The antibody Fv covered a patch of β-strands and neighbouring loops on a PemK family transcriptional regulator from Bacillaceae, a surface that mixes hydrophobic side chains with acidic and basic ones.

Target sequence: MIKTVKRGEVYLANMDTDVQGVLIVQNNRGNLFSPTTIVLEIKDTKIDYFSLRTIDKSRLIKRVGQLSTYQMQQVSENMTAVILGVREPALV

Starting Fv: VH: QVQLVQSGPEVKKPGASVKVSCKASGYTFTNYSISWVRQAPGQGLEWLGWISSSSGDTNYAQKFQGRVTMTTDTSTSTASMELRSLRSDDTAVYYCARLTFNSGLDIEHGGSGGMAPWGQGTLVTVSS VL: DIQMTQSPVSLSASVGDRVTITCRASQSIYDGLNWYQQKPGRAPKLLIYYADLLQTGGPSRFSGRGSETEFSLTISSLQPEDFATYYCQQSYSPPLTFGQGTKLEIK

This is the structural model for those sequences.
Amino acid sequence: MIKTVKRGEVYLANMDTDVQGVLIVQNNRGNLFSPTTIVLEIKDTKIDYFSLRTIDKSRLIKRVGQLSTYQMQQVSENMTAVILGVREPALV
Amino acid sequence: QVQLVQSGPEVKKPGASVKVSCKASGYTFTNYSISWVRQAPGQGLEWLGWISSSSGDTNYAQKFQGRVTMTTDTSTSTASMELRSLRSDDTAVYYCARLTFNSGLDIEHGGSGGMAPWGQGTLVTVSS
Amino acid sequence: DIQMTQSPVSLSASVGDRVTITCRASQSIYDGLNWYQQKPGRAPKLLIYYADLLQTGGPSRFSGRGSETEFSLTISSLQPEDFATYYCQQSYSPPLTFGQGTKLEIK
């Protein structure tokens, strides 16, 4: 049972009808204290910024890696544009 | 059900090209990459490359670089692989298979998952 | 390129036996290792992915273990339908590479 996750980690997760890759985007205080975390789905070779989901940690199967600090800066910028509507989305 | 159906068998002469198609159904095509693997008679499995269904980006095994082209058509949910300058040792069953996960990112514990499902295979025979 | 070495090349066993097949990587692949079953005339079928995860709908008698360079596939109680060739395959880094295969035959 996966109990501790960190922002920037990539997991395989049970998502509805299939197993998918997900990127942890919830802050680490939330990750420490909540039974849930917030993820973006990885579809094909891309992070899908339109697939923001809050999921129970029990859906997480296995940690398969993490993004670098530089990559997570890009993720944060794209989330700001796509999810919060601050500027035009940068699709990666 | 999730399914990959491949085009029929081919007989070719040395120096020709072959194009094998792979039609996907039962899932969102652009959510997964397609991998191509071949198996010569009585031999093991050999990976040729993969193609991202969403971006069209490819990764070819070095052995096939310059001879292989992989494409997708998202409007028909079809992946295709063309192998050029055929030789007799290209005689094999060619499979398409869906990568269950492909991050497309440089991550520390591996960038792809297993392959499921596989197509039924396409026999390509190269003979003079 | 990451070389994958399977052993044994072939194996005979009886129904009900516990069978173990091993796979060794030429460098660390962490747990980026998959196992496939292939019956004659058929496409390979994914059994285990990421070293120890059973593919959805797969029989629970199959299990995988290992990490880094040493991996194994175990069938806890061999059934008649388990006659096949088994391949390991690394998915850590392209080019994706397979072991040579292990043919499992009934004794």

Every structure and binding outcome here came from prediction, with nothing measured. Binder residues are marked HC (heavy chain) or LC (light chain), unmarked residues belong to the target, and numbering is sequential along each chain. Each mutant was compared with the parent, the best design so far, and its swaps were dropped unless it became the new parent.

HC Y32->R + HC N102->F + LC L53->G weakened predicted binding. In CDR-H1, arginine turned a hydrogen bond with D18 into a salt bridge and also reached V19 and Q20. However, HC F102 gave up the asparagine's contact with T45, and LC G53 had no side chain to rest against I61 and K62. Those losses may have outweighed the gain.

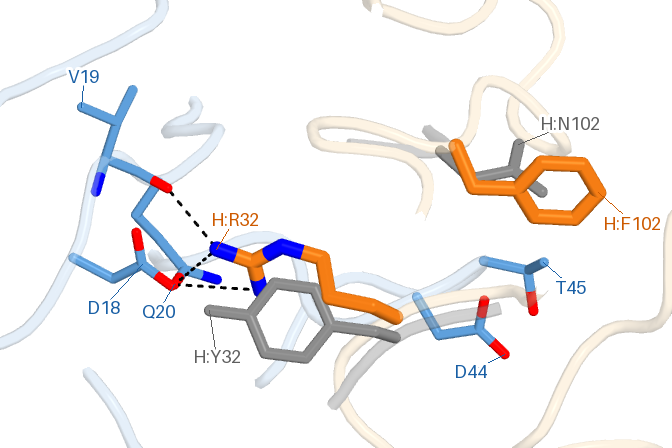
HC Y32->R and HC N102->F near D18, V19, Q20, D44 and T45, with old side chains gray, new ones orange and target residues blue. These views use one predicted model apiece and draw its polar contacts as dashes; the text follows the consensus of the predictions, so the two can differ.

HC I107->V + HC E108->N + LC Y50->I underperformed in silico. In CDR-H3, the shorter valine left V64 and G65, and the neutral asparagine lost the salt bridge to R63. LC I50 no longer reached V64, while HC F101 slipped off G21 and I42. No single swap could be blamed.

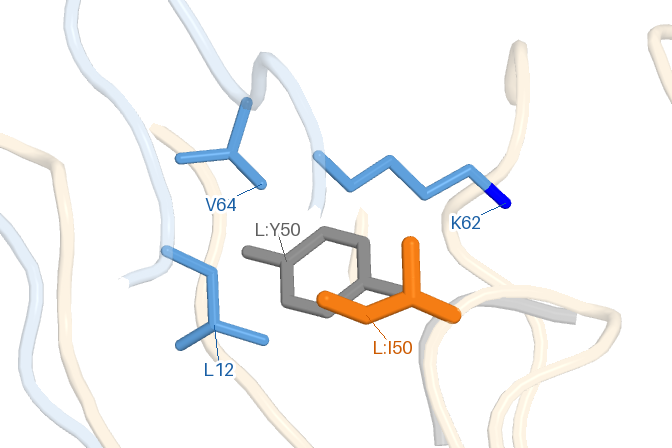
LC Y50->I with L12, K62 and V64.

With HC Y32->R alone, predicted affinity increased, and this mutant became the parent. The long, positive side chain formed a salt bridge with D18 and hydrogen bonds to Q20 and the V19 backbone, where tyrosine had bonded only to D18. HC R98 also paired with D18. The first mutant's setback therefore appeared to come from its other swaps.

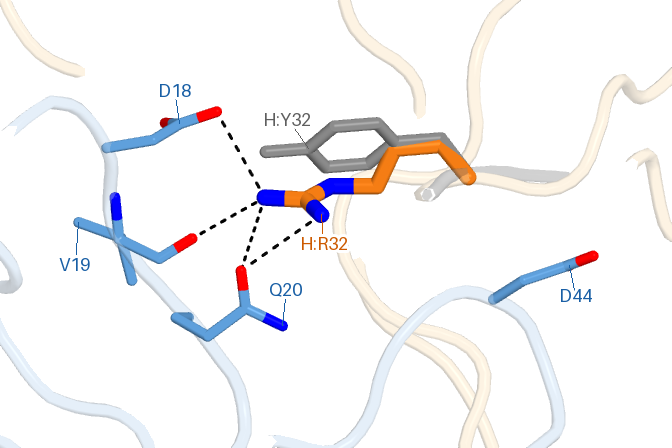
HC Y32->R with D18, V19, Q20 and D44.

LC Y50->L, in CDR-L2, lowered predicted affinity. Leucine lay against L12 and K62 and kept the backbone hydrogen bond to K62, but missed V64. The tyrosine ring probably spanned L12 and V64 better than a smaller aliphatic group could.

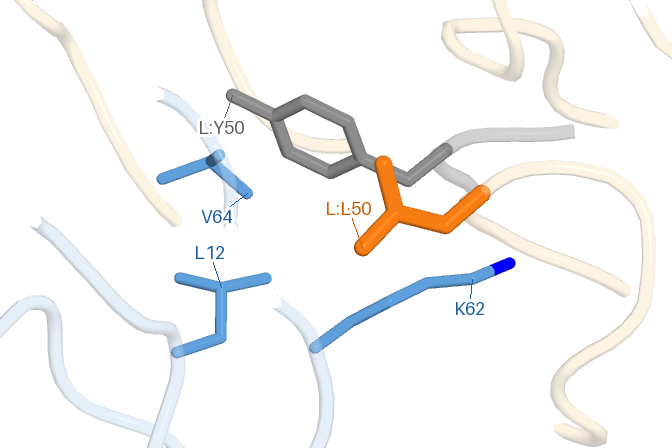
LC Y50->L beside L12, K62 and V64.

For HC S33->I + HC S52->L, predicted binding was far weaker. Both serines had hydrogen-bonded to D44, and HC S52 to T45 as well. Their replacements touched this loop without bonding to it, probably leaving the D44 carboxylate short of polar partners.

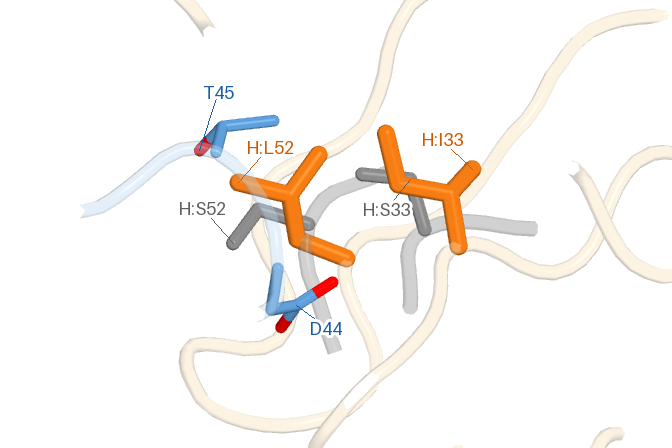
HC S33->I and HC S52->L around D44 and T45.

HC S103->P + HC D106->N outperformed the parent in silico and replaced it. HC N106 made a backbone hydrogen bond to Q71, which the aspartate had only grazed. HC E108 gained backbone and side-chain bonds with Q66, though HC F101 lost V64. The proline made little contact itself and may have steadied CDR-H3, but neither swap was tested alone.

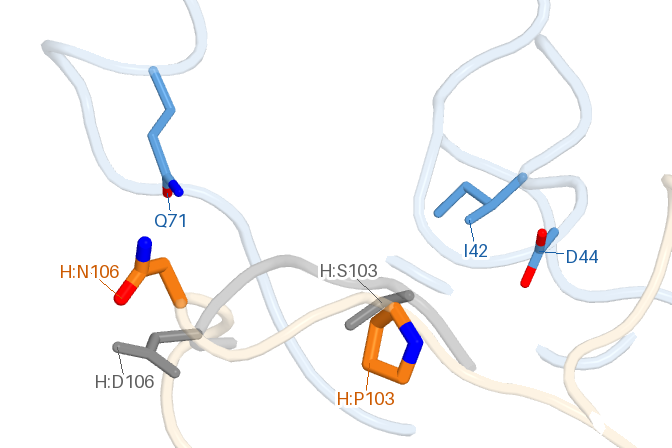
HC S103->P and HC D106->N with I42, D44 and Q71.

Predicted affinity fell sharply with HC N102->S + LC Y50->D. The model could not place this mutant reliably, so its contacts were unknown. The swaps removed an asparagine that had rested against T45 and a ring that had covered L12, K62 and V64, a largely nonpolar spot likely to suit aspartate poorly.

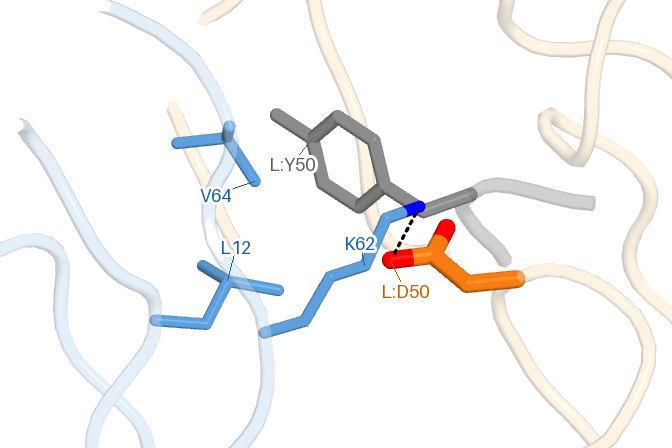
LC Y50->D with L12, K62 and V64.

HC N31->D left predicted binding essentially unchanged. Like asparagine, aspartate leaned on K43 and made a backbone-to-backbone hydrogen bond with D44. Its new charge found no salt bridge.

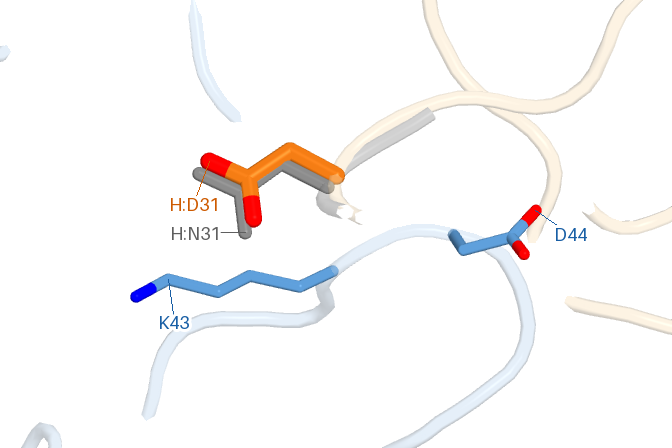
HC N31->D next to K43 and D44.

HC S53->N + HC H109->R + LC Y50->E underperformed by a wide margin in silico. HC N53 preserved the backbone bond to D44, but HC R109 brought positive charge close to R63. LC E50 kept its backbone bond to K62 while losing the ring's packing against L12, K62 and V64. Both repulsion and lost packing were plausible causes.

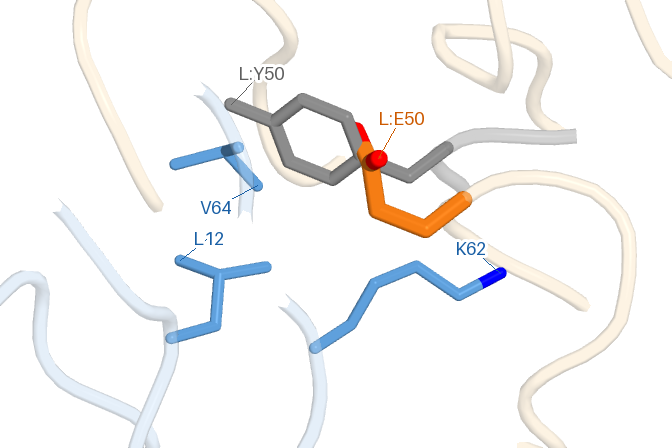
LC Y50->E near L12, K62 and V64.

LC L96->Y made no real difference to predicted affinity. Neither residue at this CDR-L3 position held a lasting contact with the target, although HC F101 regained V64.

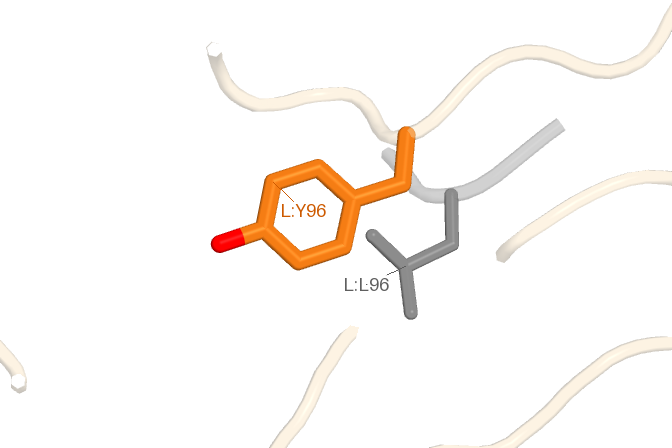
LC L96->Y, with no target residue close enough to draw.

HC T30->Y + HC F101->T + HC I107->T gave much weaker predicted binding. Position HC 30 stayed at the fringe of D44. HC T101 retained only L12 from a patch that had included V10, G21 and I42, and HC T107 kept G65 but lost V10 and Q66. HC E108 also let go of Q66. The small, polar threonines seemed unable to fill this hydrophobic surface, despite new contacts from HC L105 and HC H109.

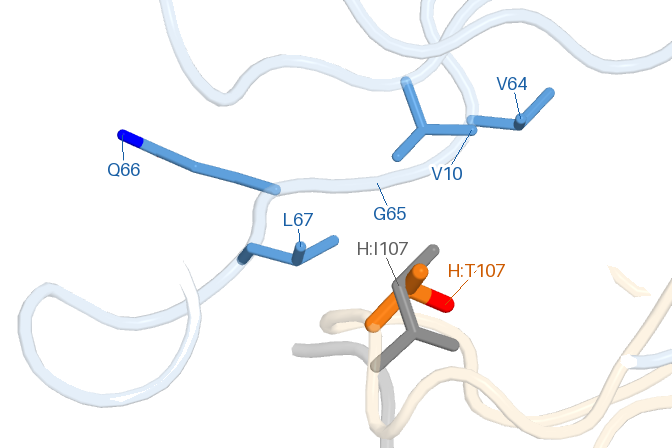
HC I107->T with V10, V64, G65, Q66 and L67.

HC N31->D + HC S55->D + HC L99->I strengthened predicted binding and was carried forward as the parent. In CDR-H2, HC D55 formed a salt bridge with K46, which serine had only brushed. HC D31 behaved as it had alone, HC I99 made no persistent target contact, and HC F101 recovered V64. The K46 pairing was the likeliest explanation, although it was not isolated.

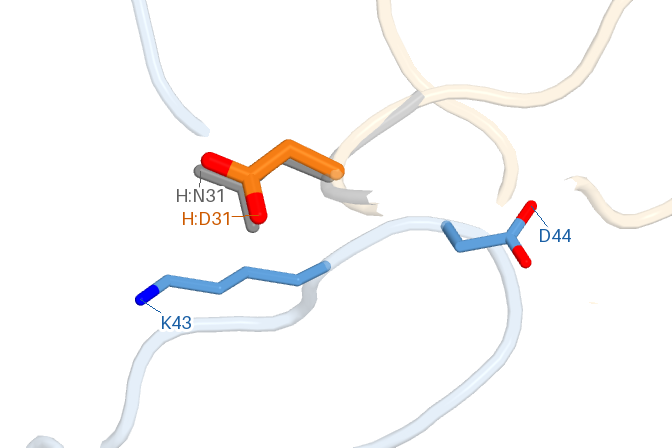
HC N31->D beside K43 and D44.

After HC S33->E + HC G110->W, predicted affinity decreased steeply. Glutamate gave up the serine's hydrogen bonds to D44 and set a negative charge beside it. Tryptophan added packing against V64, G65 and Q66, while HC I107 lost Q66 and HC E108 lost S68. The acid pair was the more obvious suspect, but the bulky ring may have contributed.

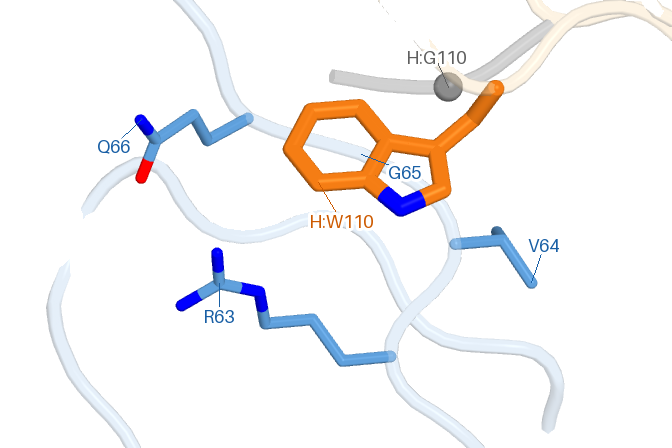
HC G110->W with R63, V64, G65 and Q66.

HC E108->P underperformed in silico. Glutamate had lain against Q66 and S68, bonding to Q66 through both backbone and side chain. Proline, which lacks a backbone NH and a polar side chain, kept neither bond. A new backbone bond from HC G110 to V64 apparently did not compensate.

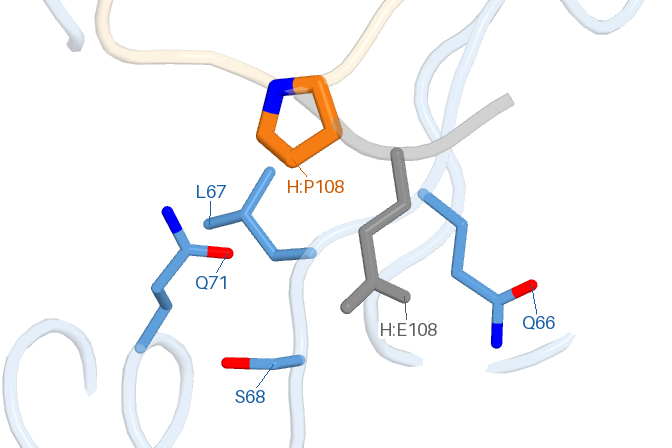
HC E108->P near Q66, L67, S68 and Q71.

With HC D31->E, predicted affinity held about level. The longer acid formed a salt bridge with K43 and kept the backbone bond to D44. The contacts did not explain why the added pairing brought no benefit.

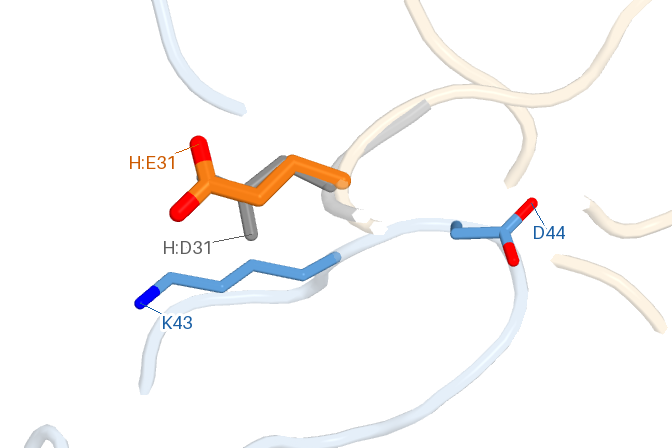
HC D31->E with K43 and D44.

Predicted binding was weaker for HC G111->L. The new residue settled against V64 and bonded to its backbone, but HC F101 lost L12, and HC E108 lost its side-chain hold on Q66. Replacing a flexible glycine may have shifted the loop at its neighbours' expense.

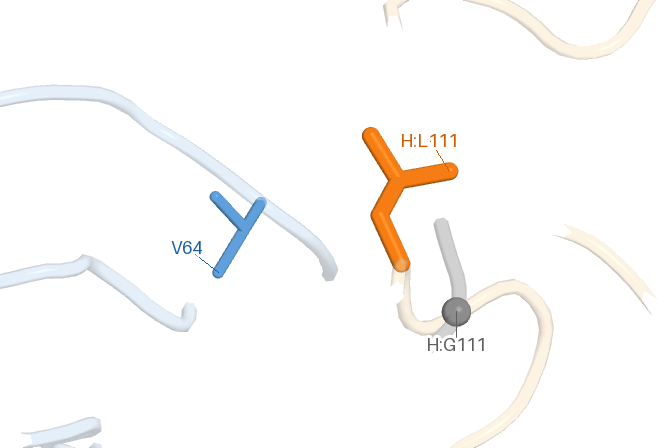
HC G111->L beside V64.

HC F101->W reduced predicted affinity. Tryptophan covered the same V10, L12, G21, I42 and V64 and added a hydrogen bond to the I42 backbone. However, HC I107 came away from V10 and G65, and LC D31 no longer packed against K62, suggesting that the larger ring disturbed the surrounding fit.

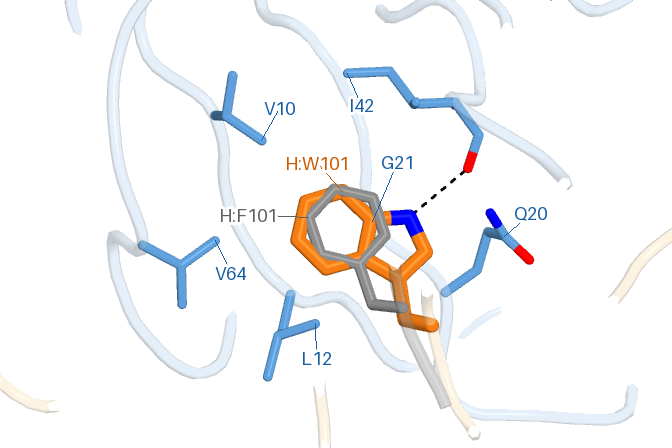
HC F101->W among V10, L12, Q20, G21, I42 and V64.

The best design carried HC N31->D + HC Y32->R + HC S55->D + HC L99->I + HC S103->P + HC D106->N. It far outperformed the starting Fv in silico, with a confidently predicted interface.

Final Fv: VH: QVQLVQSGPEVKKPGASVKVSCKASGYTFTDRSISWVRQAPGQGLEWLGWISSSDGDTNYAQKFQGRVTMTTDTSTSTASMELRSLRSDDTAVYYCARITFNPGLNIEHGGSGGMAPWGQGTLVTVSS VL: DIQMTQSPVSLSASVGDRVTITCRASQSIYDGLNWYQQKPGRAPKLLIYYADLLQTGGPSRFSGRGSETEFSLTISSLQPEDFATYYCQQSYSPPLTFGQGTKLEIK

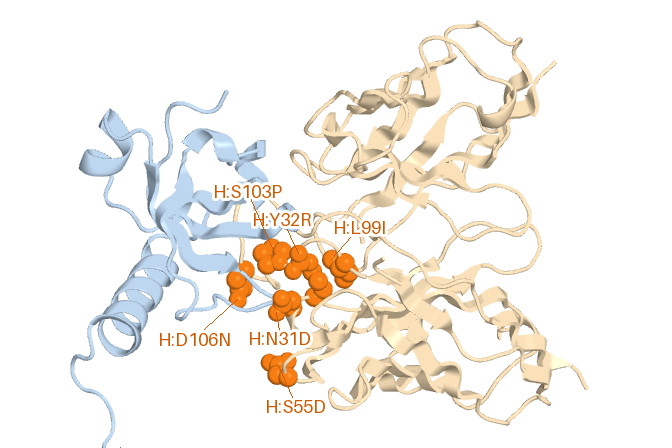
The final complex, with the target pale blue, the binder pale orange and side chains that differ from the start as orange spheres.

On this target, the predictions favored a well-fitted hydrophobic centre: phenylalanine at HC 101 over V10, L12, G21, I42 and V64, isoleucine at HC 107 against V10 and G65, and tyrosine at LC 50 across L12, K62 and V64. Around it they favored matched polar partners. These were arginine at HC 32 for D18, small hydrogen-bonding serines at HC 33, 52 and 54 for D44, and glutamate at HC 108 for Q66. With less direct evidence, they also favored aspartate at HC 55 for K46 and proline at HC 103 together with asparagine at HC 106, next to Q71. The aspartates at LC 31 and 52 paired with K62 but were never varied, while HC 31 and LC 96 tolerated the swaps tried.

The predictions argued against hydrophobic or acidic replacements for the serines around D44, positive charge near R63, smaller side chains in the hydrophobic centre, proline at HC 108, and extra CDR-H3 bulk that gained a contact while displacing existing ones.